Antibody substitutions against a DUF6894 family protein

The target was a DUF6894 family protein from Bradyrhizobium, possibly a single domain of it: MLLCTYSISDLTEFESDLAPIILDRDEAQEFASVLAQEILAEMPELICKGMCIVVYDEDGNAIAHAPLGAWQ

The starting antibody Fv had a heavy chain (HC) and a light chain (LC), each numbered sequentially: VH: EVKLQESGPGLVAPSQSLSITCTVSGFSLSSQAVNWVRQPPGKGLEWLGMISLFDKELYNSALKSRLSISKDNSKSQVFLKMNSLQTDDTARYYCARENNIEQPLAMAYWGQGTSVTVSS VL: DIELTQSPASLAVSLGQRATISCRASKSLLSKGFNFLFWYQQKPGQPPKLLIYLASNRASGVPDRFWGSGSGTDFTLNIHPVEEEDAATYYCQHIDLNPVTFGAGTKLEIK

A model of the two together, with the target as the first chain:
Amino acid sequence: MLLCTYSISDLTEFESDLAPIILDRDEAQEFASVLAQEILAEMPELICKGMCIVVYDEDGNAIAHAPLGAWQ
Amino acid sequence: EVKLQESGPGLVAPSQSLSITCTVSGFSLSSQAVNWVRQPPGKGLEWLGMISLFDKELYNSALKSRLSISKDNSKSQVFLKMNSLQTDDTARYYCARENNIEQPLAMAYWGQGTSVTVSS
Amino acid sequence: DIELTQSPASLAVSLGQRATISCRASKSLLSKGFNFLFWYQQKPGQPPKLLIYLASNRASGVPDRFWGSGSGTDFTLNIHPVEEEDAATYYCQHIDLNPVTFGAGTKLEIK
Repeated sequence: MLLCTYSISDLTEFESDLAPIILDRDEAQEFASVLAQEILAEMPELICKGMCIVVYDEDGNAIAHAPLGAWQ
Repeated sequence: EVKLQESGPGLVAPSQSLSITCTVSGFSLSSQAVNWVRQPPGKGLEWLGMISLFDKELYNSALKSRLSISKDNSKSQVFLKMNSLQTDDTARYYCARENNIEQPLAMAYWGQGTSVTVSS
Repeated sequence: DIELTQSPASLAVSLGQRATISCRASKSLLSKGFNFLFWYQQKPGQPPKLLIYLASNRASGVPDRFWGSGSGTDFTLNIHPVEEEDAATYYCQHIDLNPVTFGAGTKLEIK
């Protein structure tokens, strides 16, 4: 189990405040995908805005990402 | 609307096992972790354990040898089993869910709890 | 395991005054810029209700007369002004890479 962080980001100029999550490293990609799906269920207007969920490890390296949208 | 509801036996004899079911609605167990917490009458809260969206189980170390948590995603149910009950296991048993979108790591949603009395 | 010590065990506060409830951790709860400390309110016959997450953030629907402060090992929950509906027991709680622990609780009464 690692203390990870995550944000919503357009991978260029915008990044939300970081939030903590406790995960095993091999769970990070599935977490990003699940969270993206849940955010889109609440806020479907975010589809096609170029945003991703990004998950970072303890050292701040990006270890997973999932788009807020099905099509890129 | 997110809801959790506990159901259990009410009265259990000492040395027997407790089984409690948490039935959830408004979310998928494949997307959120569920925690178990108990509260003896007139006393504080005690965390028992949790099952994650990845099917990983964590337990209170003092109780781990007597506890088992499992779930059935298709029935939207989480199960708590506790063996070798004693009278000091008398408590109200709650299930609770985190909210990773708005309140990271916090138990934001709670059931009403189910009362369990361990007595002959 | 981390121990949480709440003080006082109970207090009585007049309407409109300030209540201050302390929670002290046996080890620092600060990691990667986050304090892993949470506050809950529980009224008799009800489940706990989340008030504060990550030491200082109010949960949805919690009035701004409640606020959390502190870092590391020493945390406070403040209520100002105290209202009649605030009579309850307040628990602090932590999470780390292992089990969750609650403090013993602080009972607030309105005198």

Every structure and outcome here was computed, with each verdict resting on a prediction and none on an assay.

In the first round, HC F54->N + HC P104->K + LC F34->L + LC L54->V was predicted to be strongly deleterious. HC F54 had rested against target L23, E27, E30 and F31. The other three had converged on target P20, with LC F34 also covering target T5, L18 and A19. The variant could not be placed reliably. Lost nonpolar contact was a plausible cause, but no single substitution could be blamed.

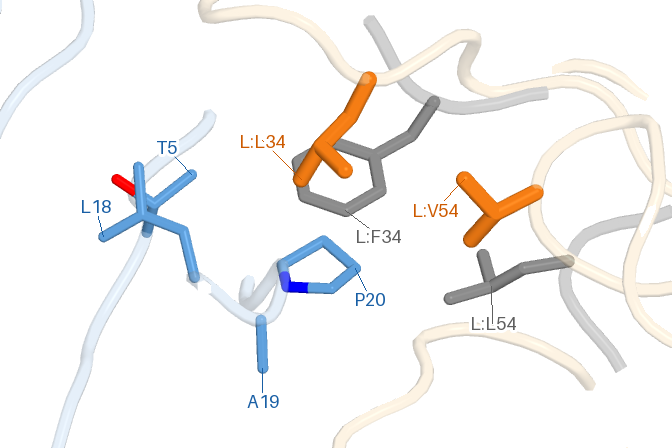
LC F34->L and LC L54->V are shown near target T5, L18, A19 and P20, with old side chains gray, new ones orange and target residues blue. Here and below, any dashes link polar atoms that lie close in one sampled model; only those that persist from model to model count as bonds in the text.

HC I101->F, in round two, was predicted to be neutral. The isoleucine in the third HC loop had lain against target E38 and I39, on a helix. Phenylalanine kept target I39 and reached M43 in place of E38, while LC L97 lost contact with target M1. The site apparently had room for a ring but offered no net reward, and the starting design stayed the running best.

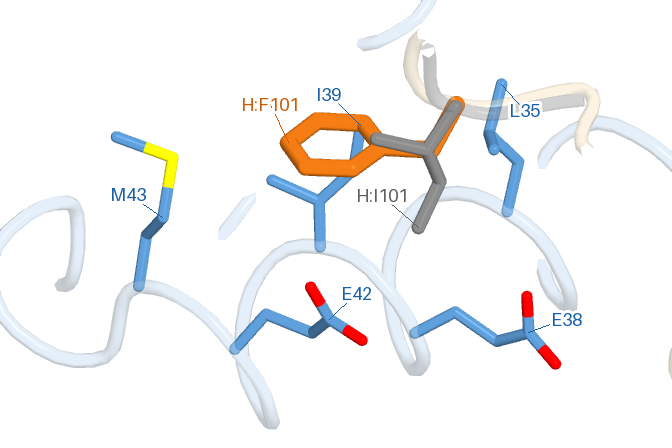
HC I101->F is shown with target L35, E38, I39, E42 and M43.

Round three tried HC L105->Y, which scored far below the running best. Leucine had fitted against target P20 and I21, on a strand, and with tyrosine no dependable binding arrangement emerged. A long, rigid ring with a polar tip probably suited this nonpolar spot less well than a compact aliphatic group.

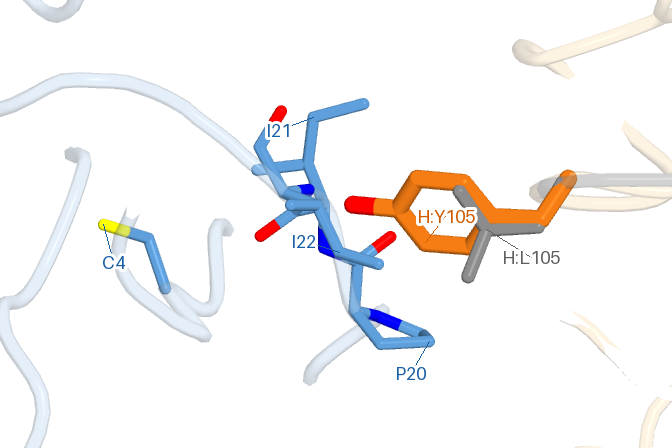
HC L105->Y, overlaid on the earlier pose, is shown with target C4, P20, I21 and I22.

HC P104->V followed in round four and was predicted to destabilize the complex severely. The proline had sat against target P20, whereas the valine variant had no trustworthy pose. Since valine is also small and nonpolar, hydrophobicity alone seemed insufficient. Proline's ring may have supplied both a close fit and a restraint on the loop backbone.

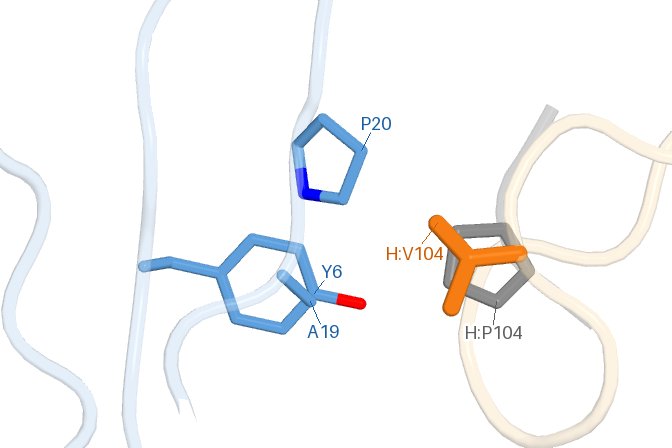
HC P104->V is shown with target Y6, A19 and P20.

In round five, HC F54->Y + HC N100->D + HC L105->V + LC L97->I was far inferior by the score. HC N100 had made a backbone hydrogen bond to target Y6, and LC L97 had touched target M1 and I22. Each change looked conservative, yet together they left the docking uncertain. The set added a hydroxyl, brought negative charge toward an acidic target and reshaped two aliphatic contacts, any of which might have mattered.

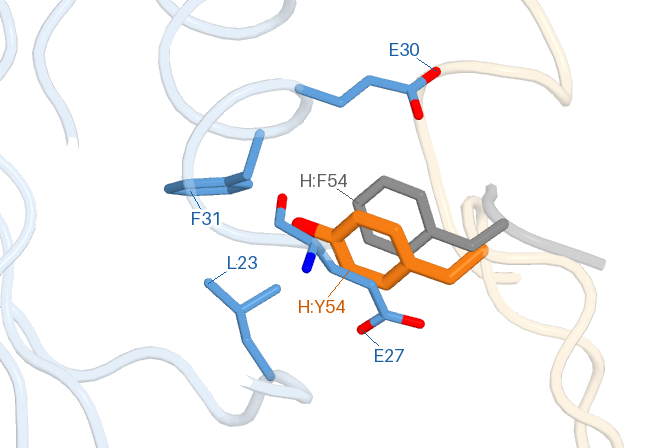
HC F54->Y, overlaid on the earlier pose, is shown with target L23, E27, E30 and F31.

LC F34->N, tested alone in round six, was predicted to be highly deleterious. The ring in the first LC loop had spanned target T5, L18, A19 and P20, and without it no convincing complex formed in the model. A small amide presumably could not cover that broad, largely nonpolar patch. The earlier set containing leucine here was also consistent with a need for the ring.

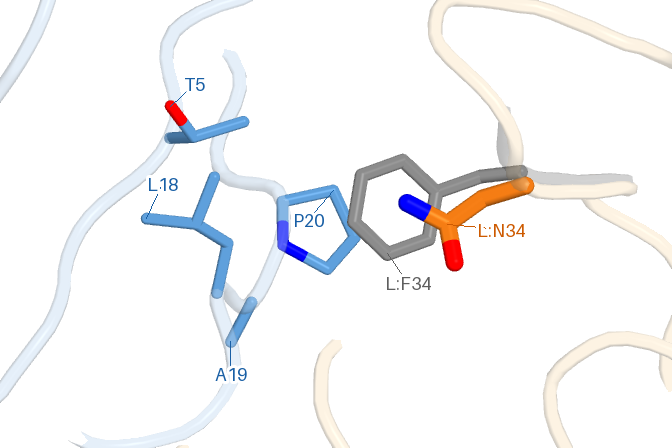
LC F34->N, overlaid on the earlier pose, is shown with target T5, L18, A19 and P20.

Round seven introduced HC S31->H, which was predicted to stabilize the complex. Serine, in the first HC loop, had touched and hydrogen-bonded to target E38. Histidine retained both interactions and also reached target V34, one helical turn away. The gain probably came from adding contact surface without giving up the polar partner. This variant became the running best.

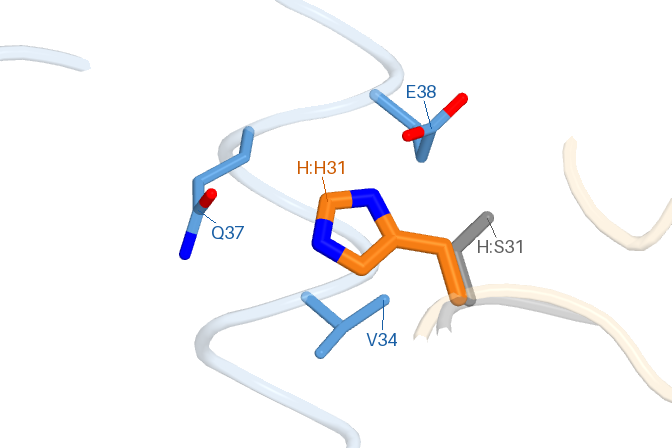
HC S31->H is shown with target V34, Q37 and E38.

HC S30->T + HC N100->D + HC P104->A + LC L97->W scored far below the new running best in round eight. HC S30 had only grazed target V34, but HC P104 had been lying against both target A19 and P20. No reliable pose was found. Given round four, removing the proline was a likely contributor, although the added charge and the bulky tryptophan beside target M1 and I22 could not be excluded.

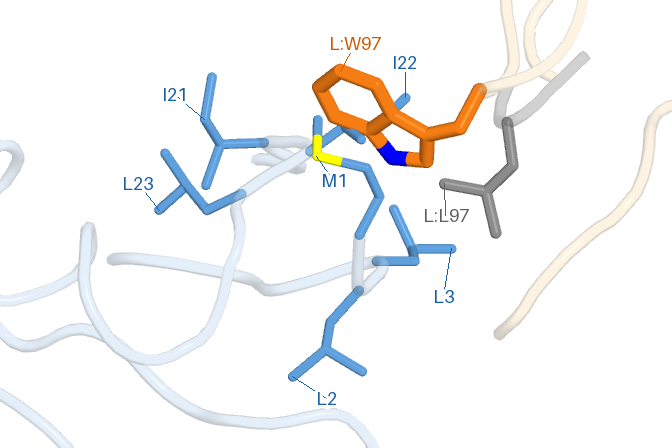
LC L97->W, overlaid on the earlier pose, is shown with target M1, L2, L3, I21, I22 and L23.

In round nine, HC E102->Q + HC P104->R + HC L105->V + LC D96->G was predicted to destabilize the complex greatly. HC E102 had been close to the like charge of target E42, and LC D96 had brushed target I22. The variant's placement was unresolved. Any relief from neutralizing the glutamate was perhaps overwhelmed by changing both HC residues that met target P20.

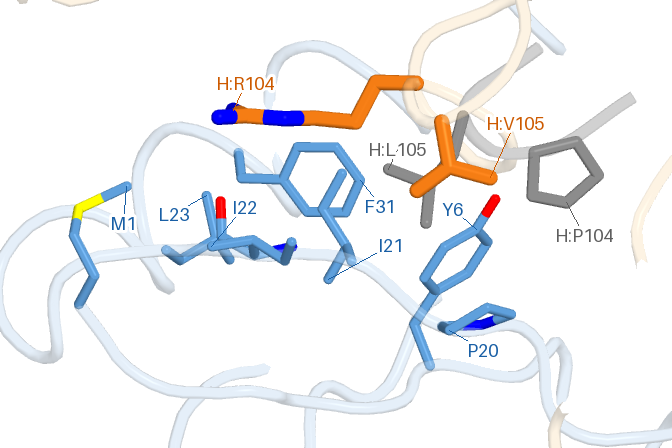
HC P104->R and HC L105->V, overlaid on the earlier pose, are shown with target M1, Y6, P20, I21, I22, L23 and F31.

Round ten combined HC S52->D + HC N100->F + HC I101->L + LC F36->L, with a neutral predicted effect. HC F100 kept the backbone bond to target Y6 and added contact with target F31, while HC L101 traded target E42 for L35. However, HC D52 put negative charge near target E27, and LC L36 gave up the ring's contacts with target L3 and P20. Gains and losses may have cancelled, and the running best was unchanged.

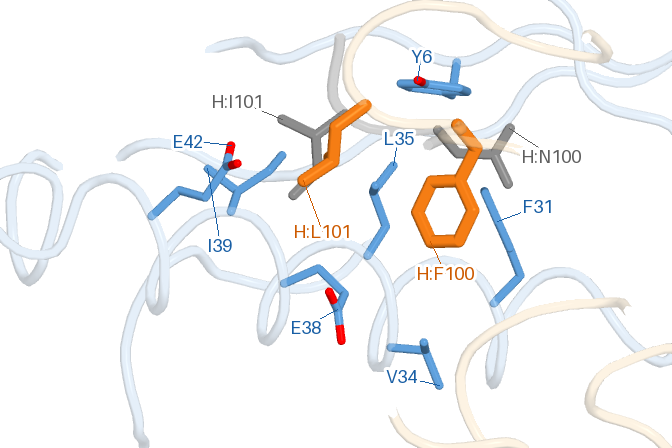
HC I101->L and HC N100->F are shown with target Y6, F31, V34, L35, E38, I39 and E42.

HC Q32->Y, in round eleven, was superior by the score. Glutamine had made only marginal contact with target E38 in the running best, whereas tyrosine lay against it and formed a hydrogen bond. Nearby, HC N100 gained target F31 and HC I101 exchanged target E42 for L35. A ring bearing a hydrogen-bond donor seemed well matched to the glutamate, and it was carried forward alongside HC H31.

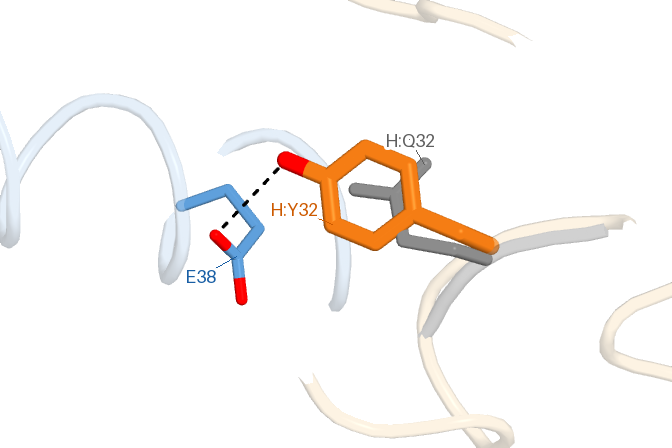
HC Q32->Y is shown with target E38.

In round twelve, HC Y32->F + HC L53->M + HC K56->N was predicted to be strongly deleterious. Phenylalanine still touched target E38 but lacked the hydroxyl to bond with it. Asparagine replaced the lysine's salt bridges to target D24 and E27 with a hydrogen bond to E27 alone. Methionine added target F31 to the existing V34 contact, which apparently could not make up for the polar losses.

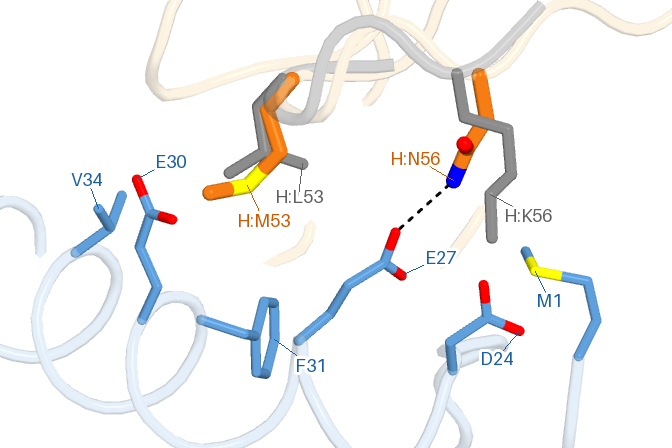
HC K56->N and HC L53->M are shown with target M1, D24, E27, E30, F31 and V34.

Round thirteen, HC Y32->F + HC L105->R + LC K32->D + LC D96->Y, scored far below the running best. HC positions 31 and 32 both lost their hydrogen bonds to target E38, although HC N100 gained one. Arginine left target P20 and I21 for I22, which LC Y96 also contacted. LC D32 kept target L3 but lost the lysine's contact and backbone bond with target E58, possibly through charge repulsion. The damage could have arisen at several sites.

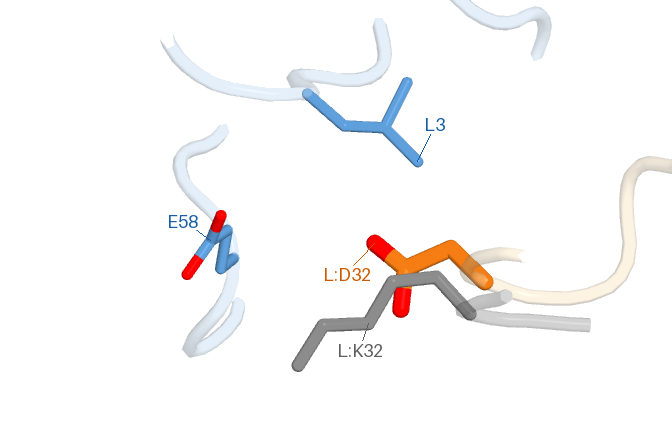
LC K32->D is shown with target L3 and E58.

HC F54->Y + HC I101->L + LC L97->D was markedly inferior by the score in round fourteen. No credible pose remained to explain why. Leucine at HC 101 had been tolerated in round ten, so suspicion fell more on the hydroxyl added at HC 54 and on the carboxylate introduced where LC L97 had met nonpolar target M1 and I22.

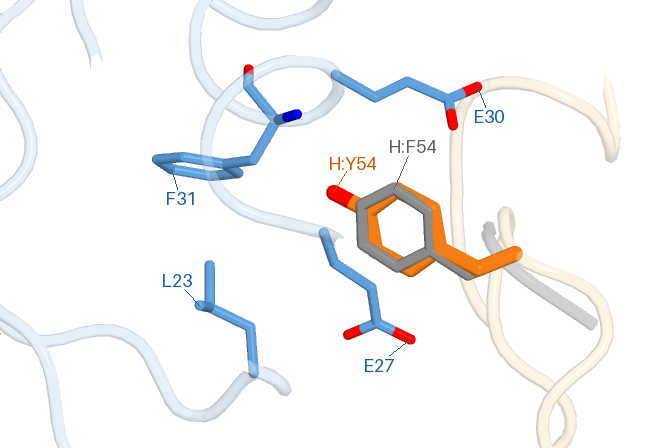
HC F54->Y is shown with target L23, E27, E30 and F31.

In round fifteen, HC F54->L + HC E102->M + HC L105->N + LC L54->T was predicted to destabilize the complex substantially. HC L54 no longer reached target L23, and HC K56 lost its salt bridge to target E27. HC N105 exchanged nonpolar contact with target P20 and I21 for a hydrogen bond to the P20 backbone, while LC T54 lost hold of P20. HC M102 removed a like-charge pairing and touched target I8, but that seemed too little compensation.

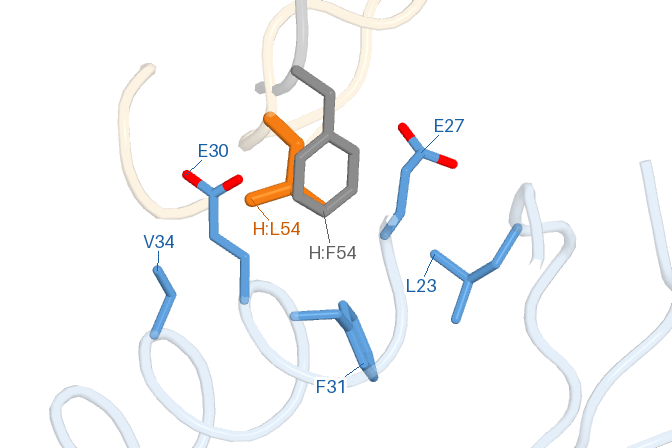
HC F54->L is shown with target L23, E27, E30, F31 and V34.

Round sixteen brought HC E102->H + LC S31->E + LC K32->L + LC F36->L, which was predicted to be beneficial. Histidine turned the like-charge encounter with target E42 into close contact and a hydrogen bond. LC E31 settled against target L3, and LC L32 kept target L3 and E58 without the lysine's backbone bond. LC L36 only skimmed target L3 and P20. The new bond to target E42 was an attractive explanation but was never isolated, and all four substitutions entered the running best.

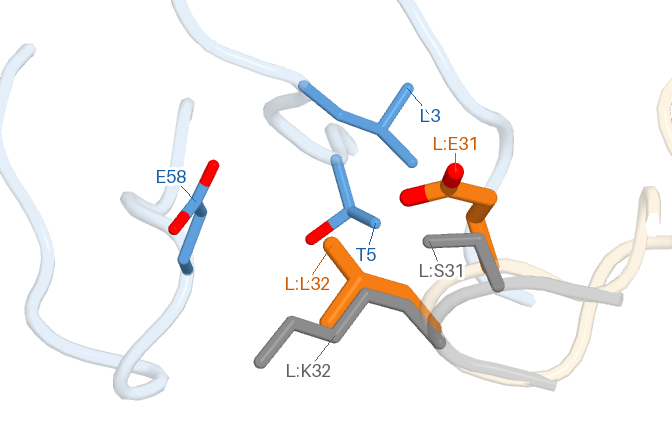
LC K32->L and LC S31->E are shown with target L3, T5 and E58.

In round seventeen, HC S52->T + HC N100->P + LC L97->V scored above the running best. Threonine made faint contact with target M1. Proline preserved the backbone bond to target Y6 and may have stiffened the loop. Valine kept target M1 and L2 but released I22, which HC L105 picked up. HC I101 also regained target L35, while HC F54 lost target L23. These small shifts did not clearly explain the improvement, and all three substitutions were retained.

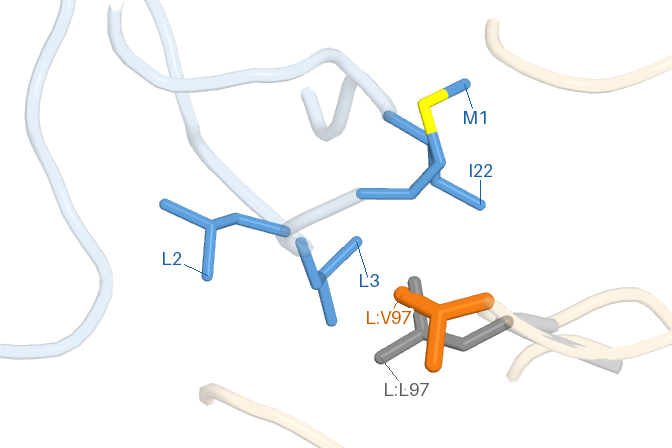
LC L97->V is shown with target M1, L2, L3 and I22.

That variant was the best overall, scoring far above the start with a confidently predicted interface: VH: EVKLQESGPGLVAPSQSLSITCTVSGFSLSHYAVNWVRQPPGKGLEWLGMITLFDKELYNSALKSRLSISKDNSKSQVFLKMNSLQTDDTARYYCARENPIHQPLAMAYWGQGTSVTVSS VL: DIELTQSPASLAVSLGQRATISCRASKSLLELGFNLLFWYQQKPGQPPKLLIYLASNRASGVPDRFWGSGSGTDFTLNIHPVEEEDAATYYCQHIDVNPVTFGAGTKLEIK

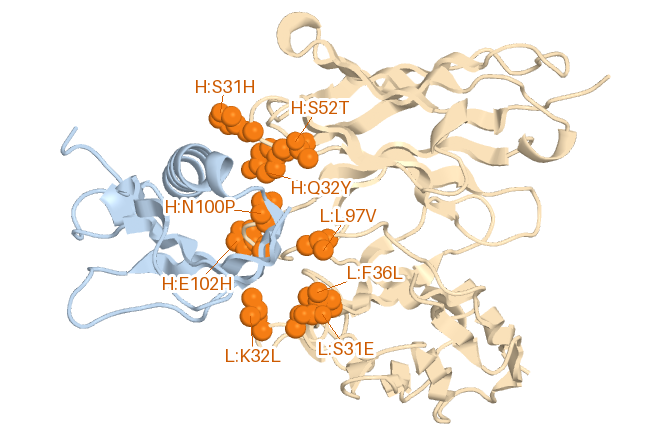
The whole final complex is shown with the target pale blue, the binder pale orange and the side chains that differ from the start as orange spheres.

The predictions favored close nonpolar coverage of the target around P20. This came from proline at HC 104, leucine at HC 105 and phenylalanine at LC 34, each costly to replace even alone, with LC L54 alongside. HC F54 against target E27, E30 and F31 also appeared worth keeping, although it was only ever changed in combination. HC 101 accepted more than one hydrophobic shape near target I39, and HC 100 kept its backbone bond to target Y6 as asparagine, phenylalanine or proline. Leucine or valine at LC 97 suited the target's N-terminus.

At the target's acidic residues, the predictions favored hydrogen-bond donors and positive charge. The clearest cases were HC H31 and HC Y32 at target E38, with support from combined changes for HC H102 at target E42 and HC K56 at target D24 and E27. The changes to avoid were those that removed these partners, put acids beside the target's carboxylates, or altered the three close-fitting residues around target P20, even when the replacement looked conservative.